Side-chain swaps in a nanobody designed against a pentapeptide repeat-containing protein

The target was a pentapeptide repeat-containing protein from Gammaproteobacteria: SDLAGGDFRGLDLRLLDAARVDFSDAYFRGADLRGVDLREARLEGASLAHAQISGTYFPLRLAPDEIRMSVNFGTRLRYLPEP

The starting nanobody, numbered sequentially like the target, was: QVQLVESGGGLVQAGGSLRLSCAASGRPISNLDIGWFRQAPGKEREIVGAIDGLTGTAYYADSVRGRVTISRDYAQNTVYLQMNSLKPEDTAVYYCAASEASYYNYYNGPNEIEYWGQGTQVTVSS

Predicted structure:
């Protein structure tokens, strides 16, 4: 489904089925994403400020440093370029 | 303990430029993630951009993309925010902030920003 730009701040999302969901530009400040499988979700431009991400699976095109900076500072996620 | 001191703020005409400095002490900036935030009156504090102190990789908010550059100087243990093409809506107190550059915190829960500077006022007149 298309949830681009959505506001999920502070929500408990641990039971989320995120397969093929578009979260582009979404706000996850303080959201609980522990154990959520986001590998098939679209997250470009999303912000993870202070989200709980233990055991969260992220798309392979998101570098670990992008995720770290987003969790720490709320920067918007950028995908690695396609080869 | 890390201490952060911002400088370089002031009054500038629209279209002008300023360079802000964040001088760190207590830890080398190569061990830190360093971010720039701003807060305008009546608004929430917002990210401007951040830099990985070790690699120099920089990250920018969409609102300032293309107009700012974050850089570092290991010898001075200082991170800079170069702002160009300034607009009245850039008027704010600008803060630098730092957190430990560690993946451990990301696997075990949210990481809080540990250190904040006192802020420097930037005012852009039309």
């Amino acid at each position: 489904s298309d949830l681009a730009g959505g506001d999920f701040r502070g929500l408990d999302l641990r039971l989320l089925d995120a397969a093929r969901v578009d979260f582009s530009d979404a706000y996850f400040r303080g959201a609980d994403l522990r154990g959520v499988d986001l590998r098939e979700a679209r997250l470009e431009g999303a912000s993870l400020a202070h989200a709980q991400i233990s055991g969260t699976y992220f798309p392979l095109r998101l570098a670990p440093d992008e995720i770290r900076m987003s969790v720490n500072f709320g920067t918007r996620l950028r995908y690695l370029p396609e080869p | 303990q890390v201490q952060l001191v911002e400088s370089g703020g002031g009054l500038v005409q629209a279209g002008g430029s300023l360079r802000l400095s964040c001088a760190a002490s207590g830890r080398p900036i190569s061990n830190l993630d360093i971010g720039w935030f701003r807060q305008a009156p009546g608004k929430e504090r917002e990210i401007v951009g951040a830099i990985d102190g070790l690699t120099g990789t920089a990250y920018y908010a969409d609102s300032v993309r293309g107009r700012v550059t974050i850089s570092r100087d290991y010898a001075q243990n200082t991170v800079y925010l170069q702002m160009n093409s300034l607009k009245p809506e850039d008027t704010a107190v600008y803060y630098c902030a730092a957190s430990e550059a560690s993946y451990y915190n990301y696997y075990n829960g949210p990481n809080e920003i540990e250190y904040w500077g006192q802020g420097t006022q930037v005012t852009v007149s039309s």

All structures and binding effects described here were computed, and none was measured.

1. The first round combined p.Tyr59Ala in CDR2 with p.Tyr106His in CDR3. The starting design had no reliable pose, so neither tyrosine had assignable contacts. The predicted consequence was weaker binding, and the pair was discarded. The variant also lacked a dependable pose, leaving the decline unexplained.

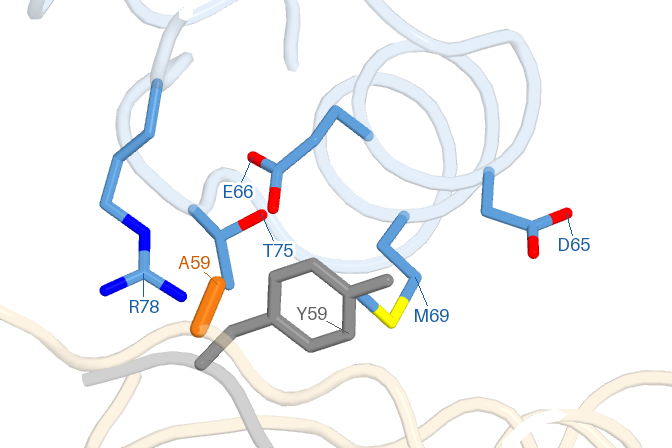
The p.Tyr59Ala swap near target Asp65, Glu66, Met69, Thr75 and Arg78, with the old side chain gray, the new one orange and target residues blue. Each close-up shows one of several predicted models, with close polar atoms joined by dashes; a bond that most other predictions lack is treated as absent in the text.

2. Introducing p.Tyr103Ile, at a CDR3 position whose contacts were likewise unknown, brought a predicted decline in binding. The starting design was retained. No trustworthy pose emerged to show why a branched aliphatic side chain fared worse than the ring.

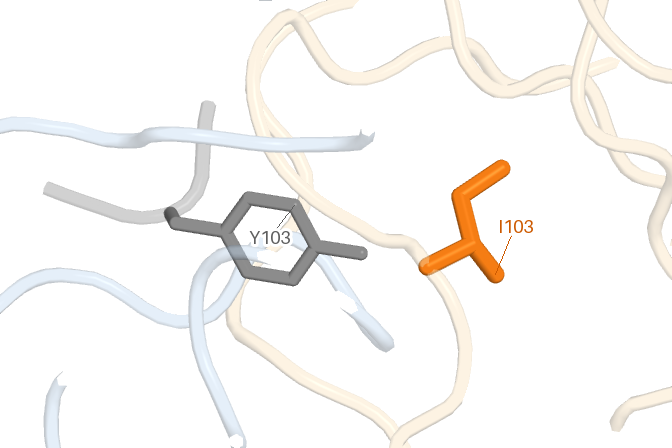
The p.Tyr103Ile swap, with the old binder laid onto the new pose and no target residue close enough to draw.

3. The swap p.Ser99His replaced a small CDR3 residue with no assignable partners. Carrying it, the nanobody was predicted to bind better, and it became the best design so far. A credible pose appeared, with His99 lying against target Asn72 and Phe73 and hydrogen-bonding to the Asn72 backbone. Imidazole offers both a flat face and polar nitrogens, which probably suited this amide and aromatic pair on the target helix.

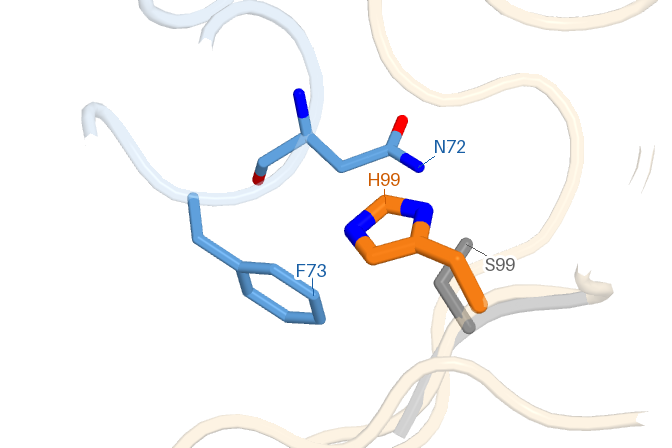
The p.Ser99His swap beside target Asn72 and Phe73.

4. The swap p.Pro110Ile altered a CDR3 proline that made no consistent target contact. Against the best design so far, predicted binding was equivalent, and proline stayed. Isoleucine did not engage the target either, which plausibly explained the indifference.

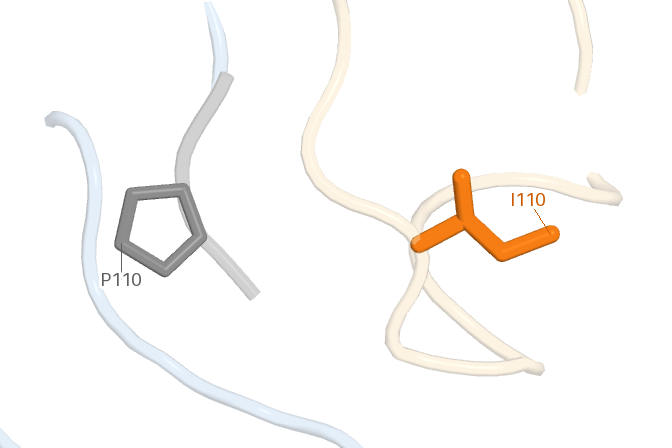
The p.Pro110Ile swap, with the old binder laid onto the new pose and no target residue within drawing range.

5. This round paired p.Asp52Met with p.Tyr107Thr. In CDR2, Asp52 formed a salt bridge with target Arg68 and touched Met69, but sat near the like charge of target Asp65; in CDR3, Tyr107 grazed target Ile53 and Ser54. The pair was predicted to be highly beneficial for binding and was adopted. Met52 packed against Asp65, Arg68 and Met69, and Thr107 settled onto Ile53 and Ser54. Binder Thr55 gained a hydrogen bond to Asp65, although binder Asp33 lost one to target Asn72. Relief of charge repulsion and a closer fit at position 107 may both have contributed.

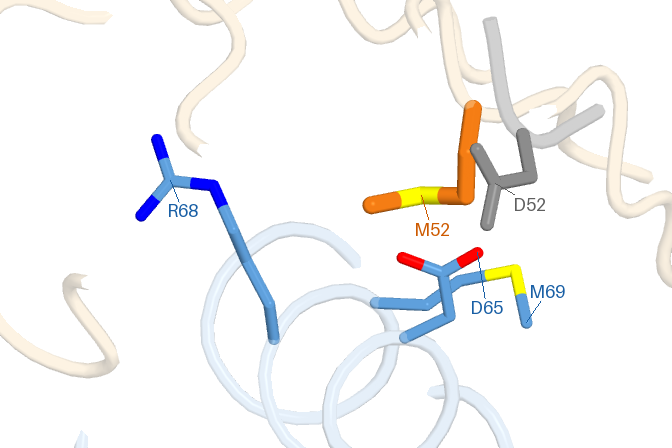
The p.Asp52Met swap among target Asp65, Arg68 and Met69.

6. Next came p.Tyr59Phe and p.Glu114Tyr. Tyr59 rested on target Met69, Thr75, Arg76 and Arg78 and hydrogen-bonded to the Arg76 backbone, whereas Glu114 in CDR3 brushed target His50 and Asn72. Predicted binding worsened greatly, and both were rejected. Phe59 lost its contact with Arg76, Tyr114 found no stable partner, and binder Glu112 lost its salt bridge to target Arg68. The missing hydroxyl at position 59 was a plausible cause, though it was not tested alone.

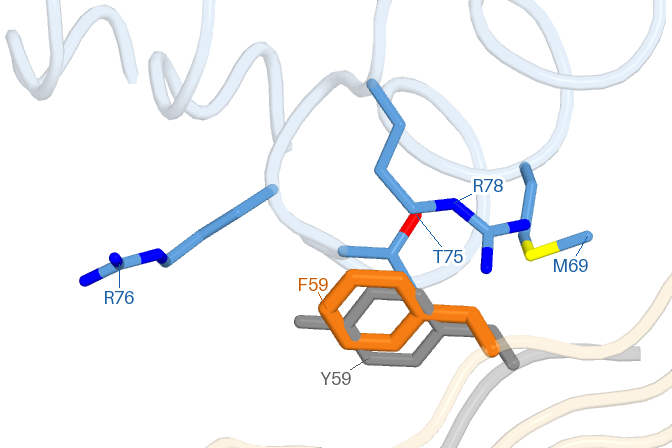
The p.Tyr59Phe swap with target Met69, Thr75, Arg76 and Arg78.

7. CDR3 received p.Tyr104Phe, p.Tyr106His, p.Asn111Gln and p.Glu112Ser. Tyr104 and Asn111 had no persistent contacts, Tyr106 lay on target Ile53, Pro64 and Ile67, and Glu112 paired with target Arg68. Together they gave a predicted improvement in binding and were carried forward. His106 packed on target Ile53, Arg68 and Val71 and hydrogen-bonded to Arg68 and Asn72. Ser112 and the Phe104 backbone also bonded to Arg68, while Gln111 reached Val71. This network apparently outweighed the lost salt bridge. No swap could be credited individually, and His106 had also been part of the declining pair in round 1.

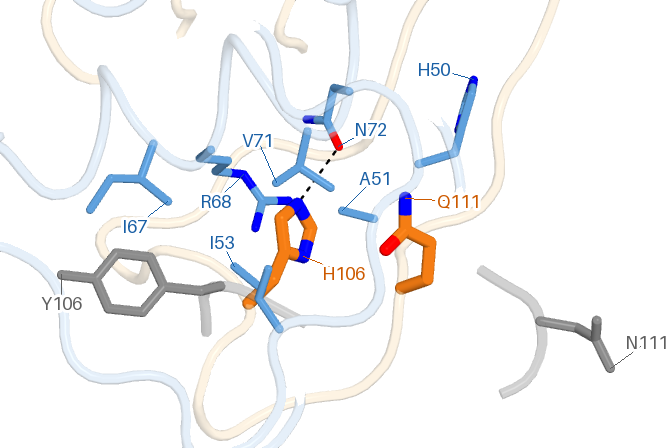
The p.Tyr106His and p.Asn111Gln swaps near target His50, Ala51, Ile53, Ile67, Arg68, Val71 and Asn72.

8. The swaps were p.Met52Ala, p.Phe104Tyr, p.Asn105Ile and p.Gln111Arg. On the target, Met52 covered Asp65, Arg68 and Met69, the Phe104 backbone bonded to Arg68, Asn105 touched Pro64 and Ile67, and Gln111 touched Val71. Carrying these swaps, the nanobody was predicted to bind far worse than the best design so far, which stood. Ile105 preserved its contacts, but Ala52 reached only Met69, Tyr104 merely skimmed Arg68, and Arg111 disengaged. Alanine was probably too short to span the helix face.

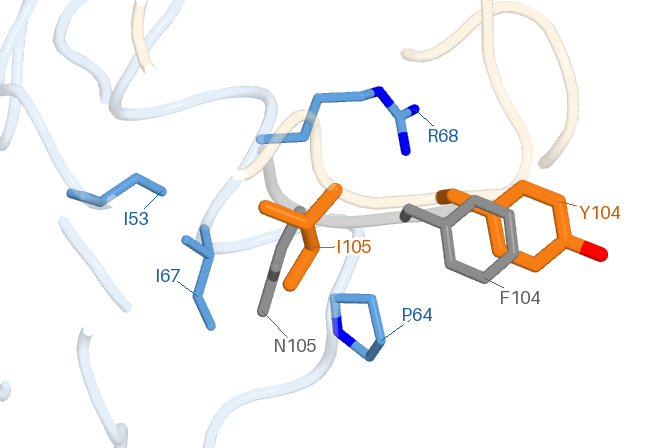
The p.Asn105Ile and p.Phe104Tyr swaps near target Ile53, Pro64, Ile67 and Arg68.

9. This round joined p.Ala50Val, p.Met52Ile, p.Ala101Trp and p.Glu114Ser. Binder Ala50 sat against target Met69 and Phe73, beside the patch covered by Met52; Ala101 grazed target Arg68, and Glu114 was peripheral. The modelled result was much poorer binding, and the set was dropped. No reliable pose remained. Branching at positions 50 and 52, or the bulk of tryptophan, may have crowded the helix.

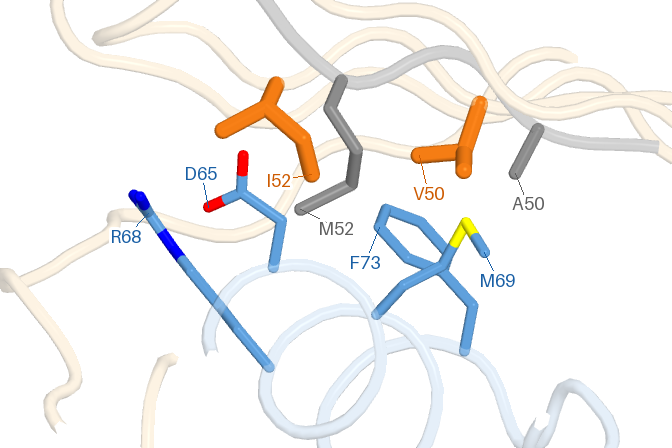
The p.Met52Ile and p.Ala50Val swaps near target Asp65, Arg68, Met69 and Phe73.

10. The swaps p.Met52Asp and p.His99Ser restored starting residues, replacing the methionine on target Asp65, Arg68 and Met69 and the histidine on Asn72 and Phe73. They were predicted to be severely detrimental and were not kept. The pose became uncertain, suggesting that the other retained swaps could not compensate for losing both helix contacts.

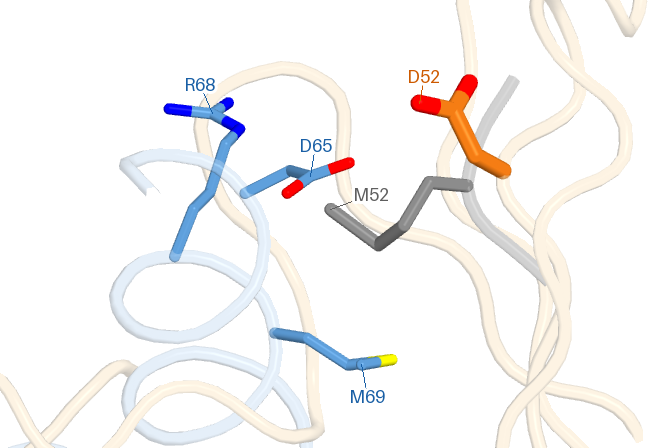
The p.Met52Asp swap, with the variant laid onto the earlier pose beside target Asp65, Arg68 and Met69.

11. CDR3 was altered by p.Glu100Leu and p.His106Met. The Glu100 backbone bonded to target Arg68, and His106 bonded to both Arg68 and Asn72. Predicted binding worsened, so the pair was set aside. Leu100 left the interface, and Met106 only packed against target Ile53 and Ile67. Binder Ser102 and Phe104 also released Arg68. Nonpolar replacements seemed unable to sustain the polar network.

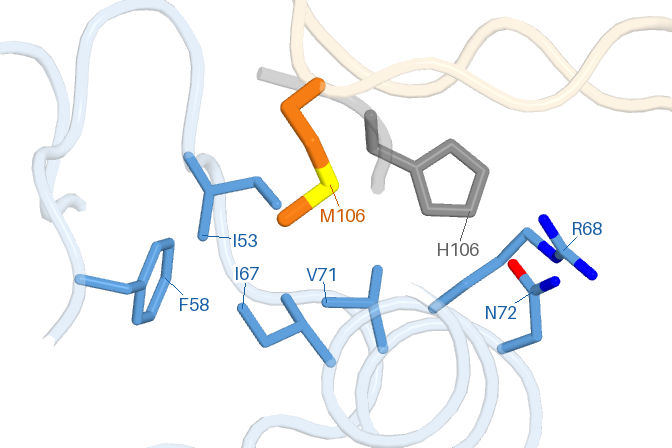
The p.His106Met swap with target Ile53, Phe58, Ile67, Arg68, Val71 and Asn72.

12. The swaps p.Ser112Asn and p.Glu114Tyr replaced a serine bonded to target Arg68 and a glutamate lightly touching target His50 and Asn72. Their introduction brought a steep predicted decline, and neither was retained. Asn112 made no lasting contact, Tyr114 just brushed Asn72, and binder Glu100 and Ser102 lost Arg68. Larger side chains may have disturbed the shape of CDR3.

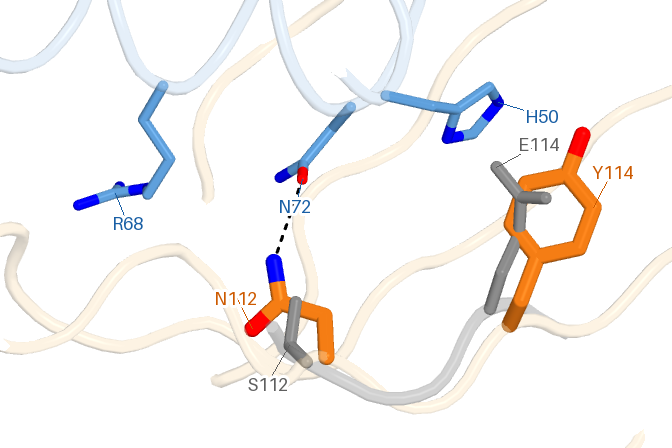
The p.Glu114Tyr and p.Ser112Asn swaps near target His50, Arg68 and Asn72.

13. Here p.Met52Asp accompanied p.Ser102Asn, changing two residues that packed against target Arg68. Carrying both, the nanobody was expected to bind much less well, and the best design so far was unchanged. Asp52 regained its salt bridge but again approached target Asp65, which lost its hydrogen bonds from binder Thr55 and Thr57. Asn102 disengaged. Repulsion between the carboxylates probably cost more than the bridge returned.

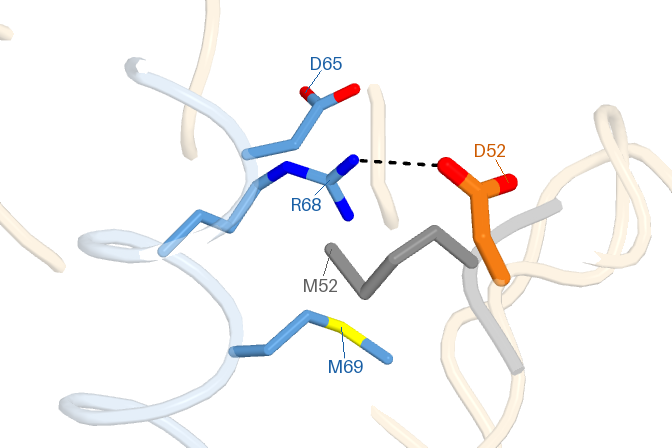
The p.Met52Asp swap alongside target Asp65, Arg68 and Met69.

14. This round combined p.Gly35Lys, p.Thr57Lys, p.His106Asn and p.Glu114Thr. Gly35 in CDR1 lay just within reach of target Phe73, Thr57 bonded to target Asp65, His106 bridged target Arg68 and Asn72, and Glu114 made only glancing contact. Modelled binding was far worse, and the set was rejected. With no dependable pose, the cause remained unclear, although lysine may not have fitted the space left by glycine.

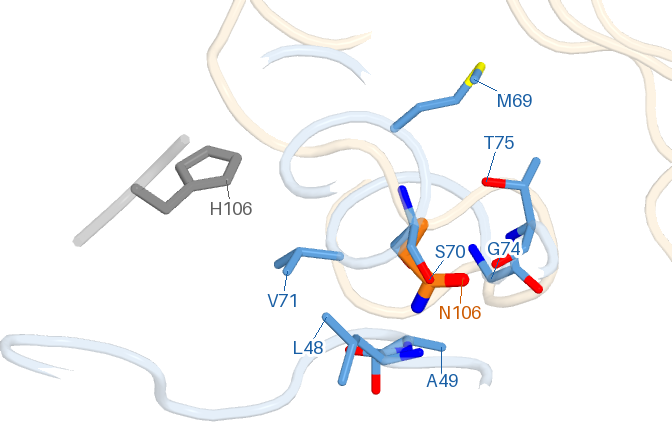
The p.His106Asn swap, with the variant laid onto the earlier pose near target Leu48, Ala49, Met69, Ser70, Val71, Gly74 and Thr75.

15. The pair p.Met52Leu and p.Ser102Asp again changed the methionine spanning the helix and the serine against target Arg68. It was predicted to be strongly detrimental and was discarded. Leu52 kept the same target partners, whereas Asp102 hardly reached Arg68 despite its opposite charge. Binder Ala50 lost target Met69. These modest changes did not fully explain so large a decline.

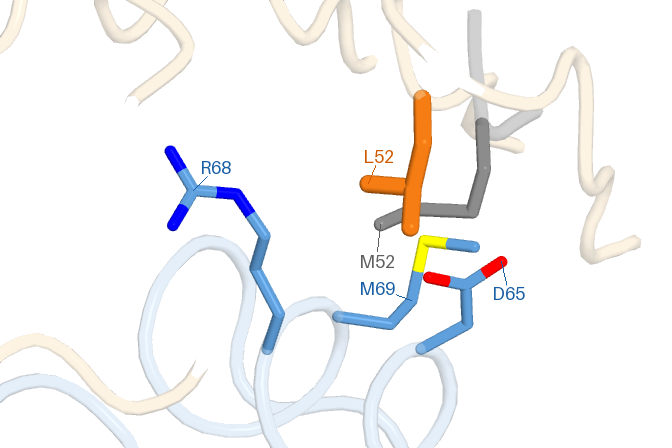
The p.Met52Leu swap against target Asp65, Arg68 and Met69.

16. The CDR2 swaps p.Thr55Ala and p.Thr57Ser replaced threonines that each hydrogen-bonded to target Asp65. Predicted binding deteriorated sharply, so both threonines stayed. Ser57 preserved its bond, but Ala55 had no hydroxyl to offer. Binder Met52 also lost Asp65, and Tyr59 lost target Arg76. Paired hydroxyls on the carboxylate may have helped to position the whole loop.

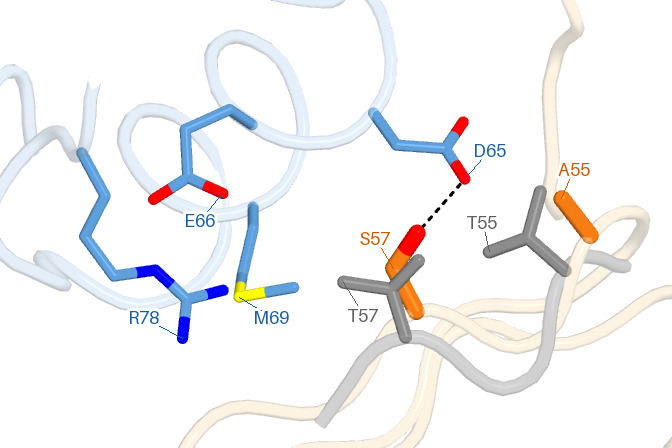
The p.Thr57Ser and p.Thr55Ala swaps near target Asp65, Glu66, Met69 and Arg78.

17. CDR3 received p.Ala97Phe and p.Thr107Val. Ala97 grazed target Phe73, while Thr107 packed on target Ile53 and Phe58 and shared a backbone hydrogen bond with target Gly55. A large predicted decline followed, and the pair was abandoned. No reliable pose survived. Since valine resembles threonine in shape, crowding by Phe97 was a reasonable suspect, though the lost hydroxyl could also have mattered.

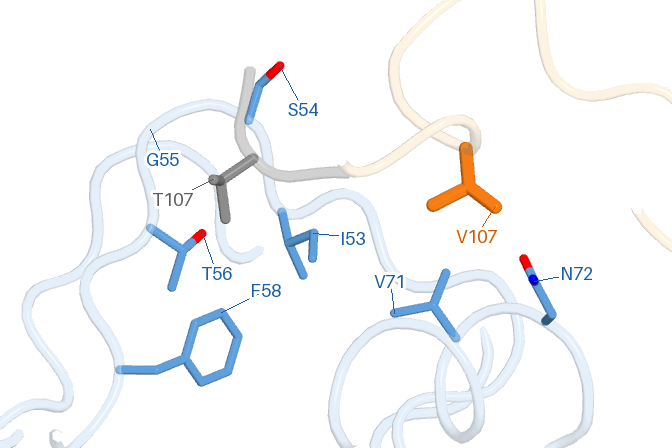
The p.Thr107Val swap, with the variant laid onto the earlier pose near target Ile53, Ser54, Gly55, Thr56, Phe58, Val71 and Asn72.

18. The swap p.Tyr103Leu replaced a tyrosine that only skimmed target Pro64. Carrying it, the nanobody was predicted to bind about as well as the best design so far, which was retained. Leucine made the same faint contact, suggesting little direct role for this side chain. The decline with isoleucine in round 2, on a different background, remained unexplained.

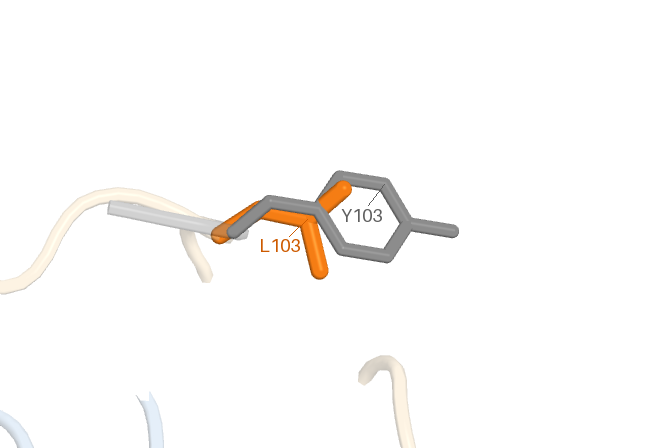
The p.Tyr103Leu swap, with no target residue near enough to draw.

19. The swaps were p.Thr57Ser, p.Tyr59Arg, p.Asn105Arg and p.Thr107Ser. On the target, Thr57 bonded to Asp65, Tyr59 spanned Met69, Thr75, Arg76 and Arg78, Asn105 touched Pro64 and Ile67, and Thr107 lay along Ile53, Gly55 and Phe58. Modelled binding was much weaker, and the set was rejected. The pose shifted, with new salt bridges from Arg59 to target Glu66 and from binder Asp62 to Arg78. However, both serines retained only faint contacts, and Arg105 had no steady partner. The new charge pairs apparently could not replace the close fit.

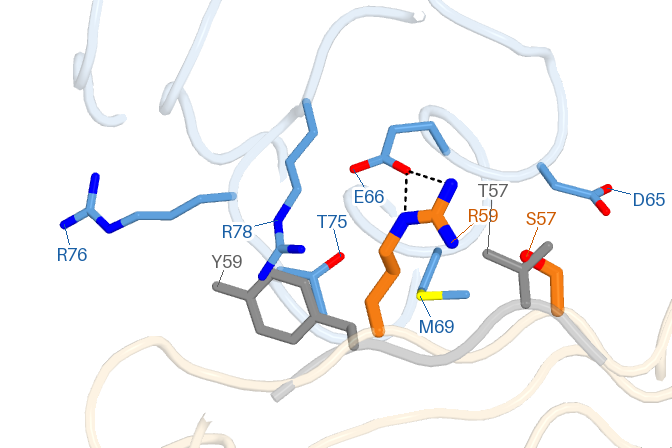
The p.Tyr59Arg and p.Thr57Ser swaps near target Asp65, Glu66, Met69, Thr75, Arg76 and Arg78.

The best design overall came from round 7 and carried p.Asp52Met, p.Ser99His, p.Tyr104Phe, p.Tyr106His, p.Tyr107Thr, p.Asn111Gln and p.Glu112Ser. It had a confidently modelled interface and was predicted to bind far better than the starting nanobody.

Its sequence was: QVQLVESGGGLVQAGGSLRLSCAASGRPISNLDIGWFRQAPGKEREIVGAIMGLTGTAYYADSVRGRVTISRDYAQNTVYLQMNSLKPEDTAVYYCAAHEASYFNHTNGPQSIEYWGQGTQVTVSS

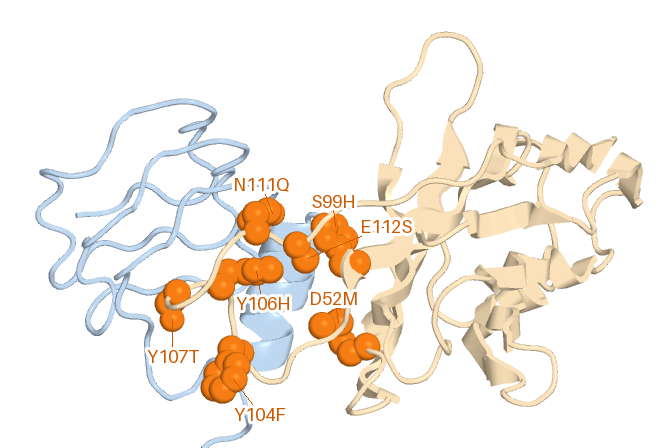
The final complex, with the target pale blue, the binder pale orange and side chains differing from the start shown as orange spheres.

The predictions favored a binder that covered the target helix from Pro64 to Phe73 and gripped the loops on either side. In CDR2, they favored a long, uncharged methionine at position 52 across target Asp65, Arg68 and Met69, threonine hydroxyls at 55 and 57 for Asp65, and tyrosine at 59 for the loop around target Arg76. In CDR3, they favored histidines at 99 and 106, combining packing with hydrogen bonds around target Asn72, and a compact threonine at 107 against target Ile53 and Phe58. Target Arg68 was served by binder Asp33, His106, Ser112 and the backbones at 100 and 104. Only His99 among the retained swaps was tested alone, so the other preferences were inferred from combinations.

The predictions disfavored an acid at binder position 52, added bulk at 35, 50 or 97 near target Phe73, and the exchange of fitted hydrogen bonds for nonpolar or charged side chains. Every variant that replaced binder Glu114 also fared much worse, although its slight contacts offered no explanation.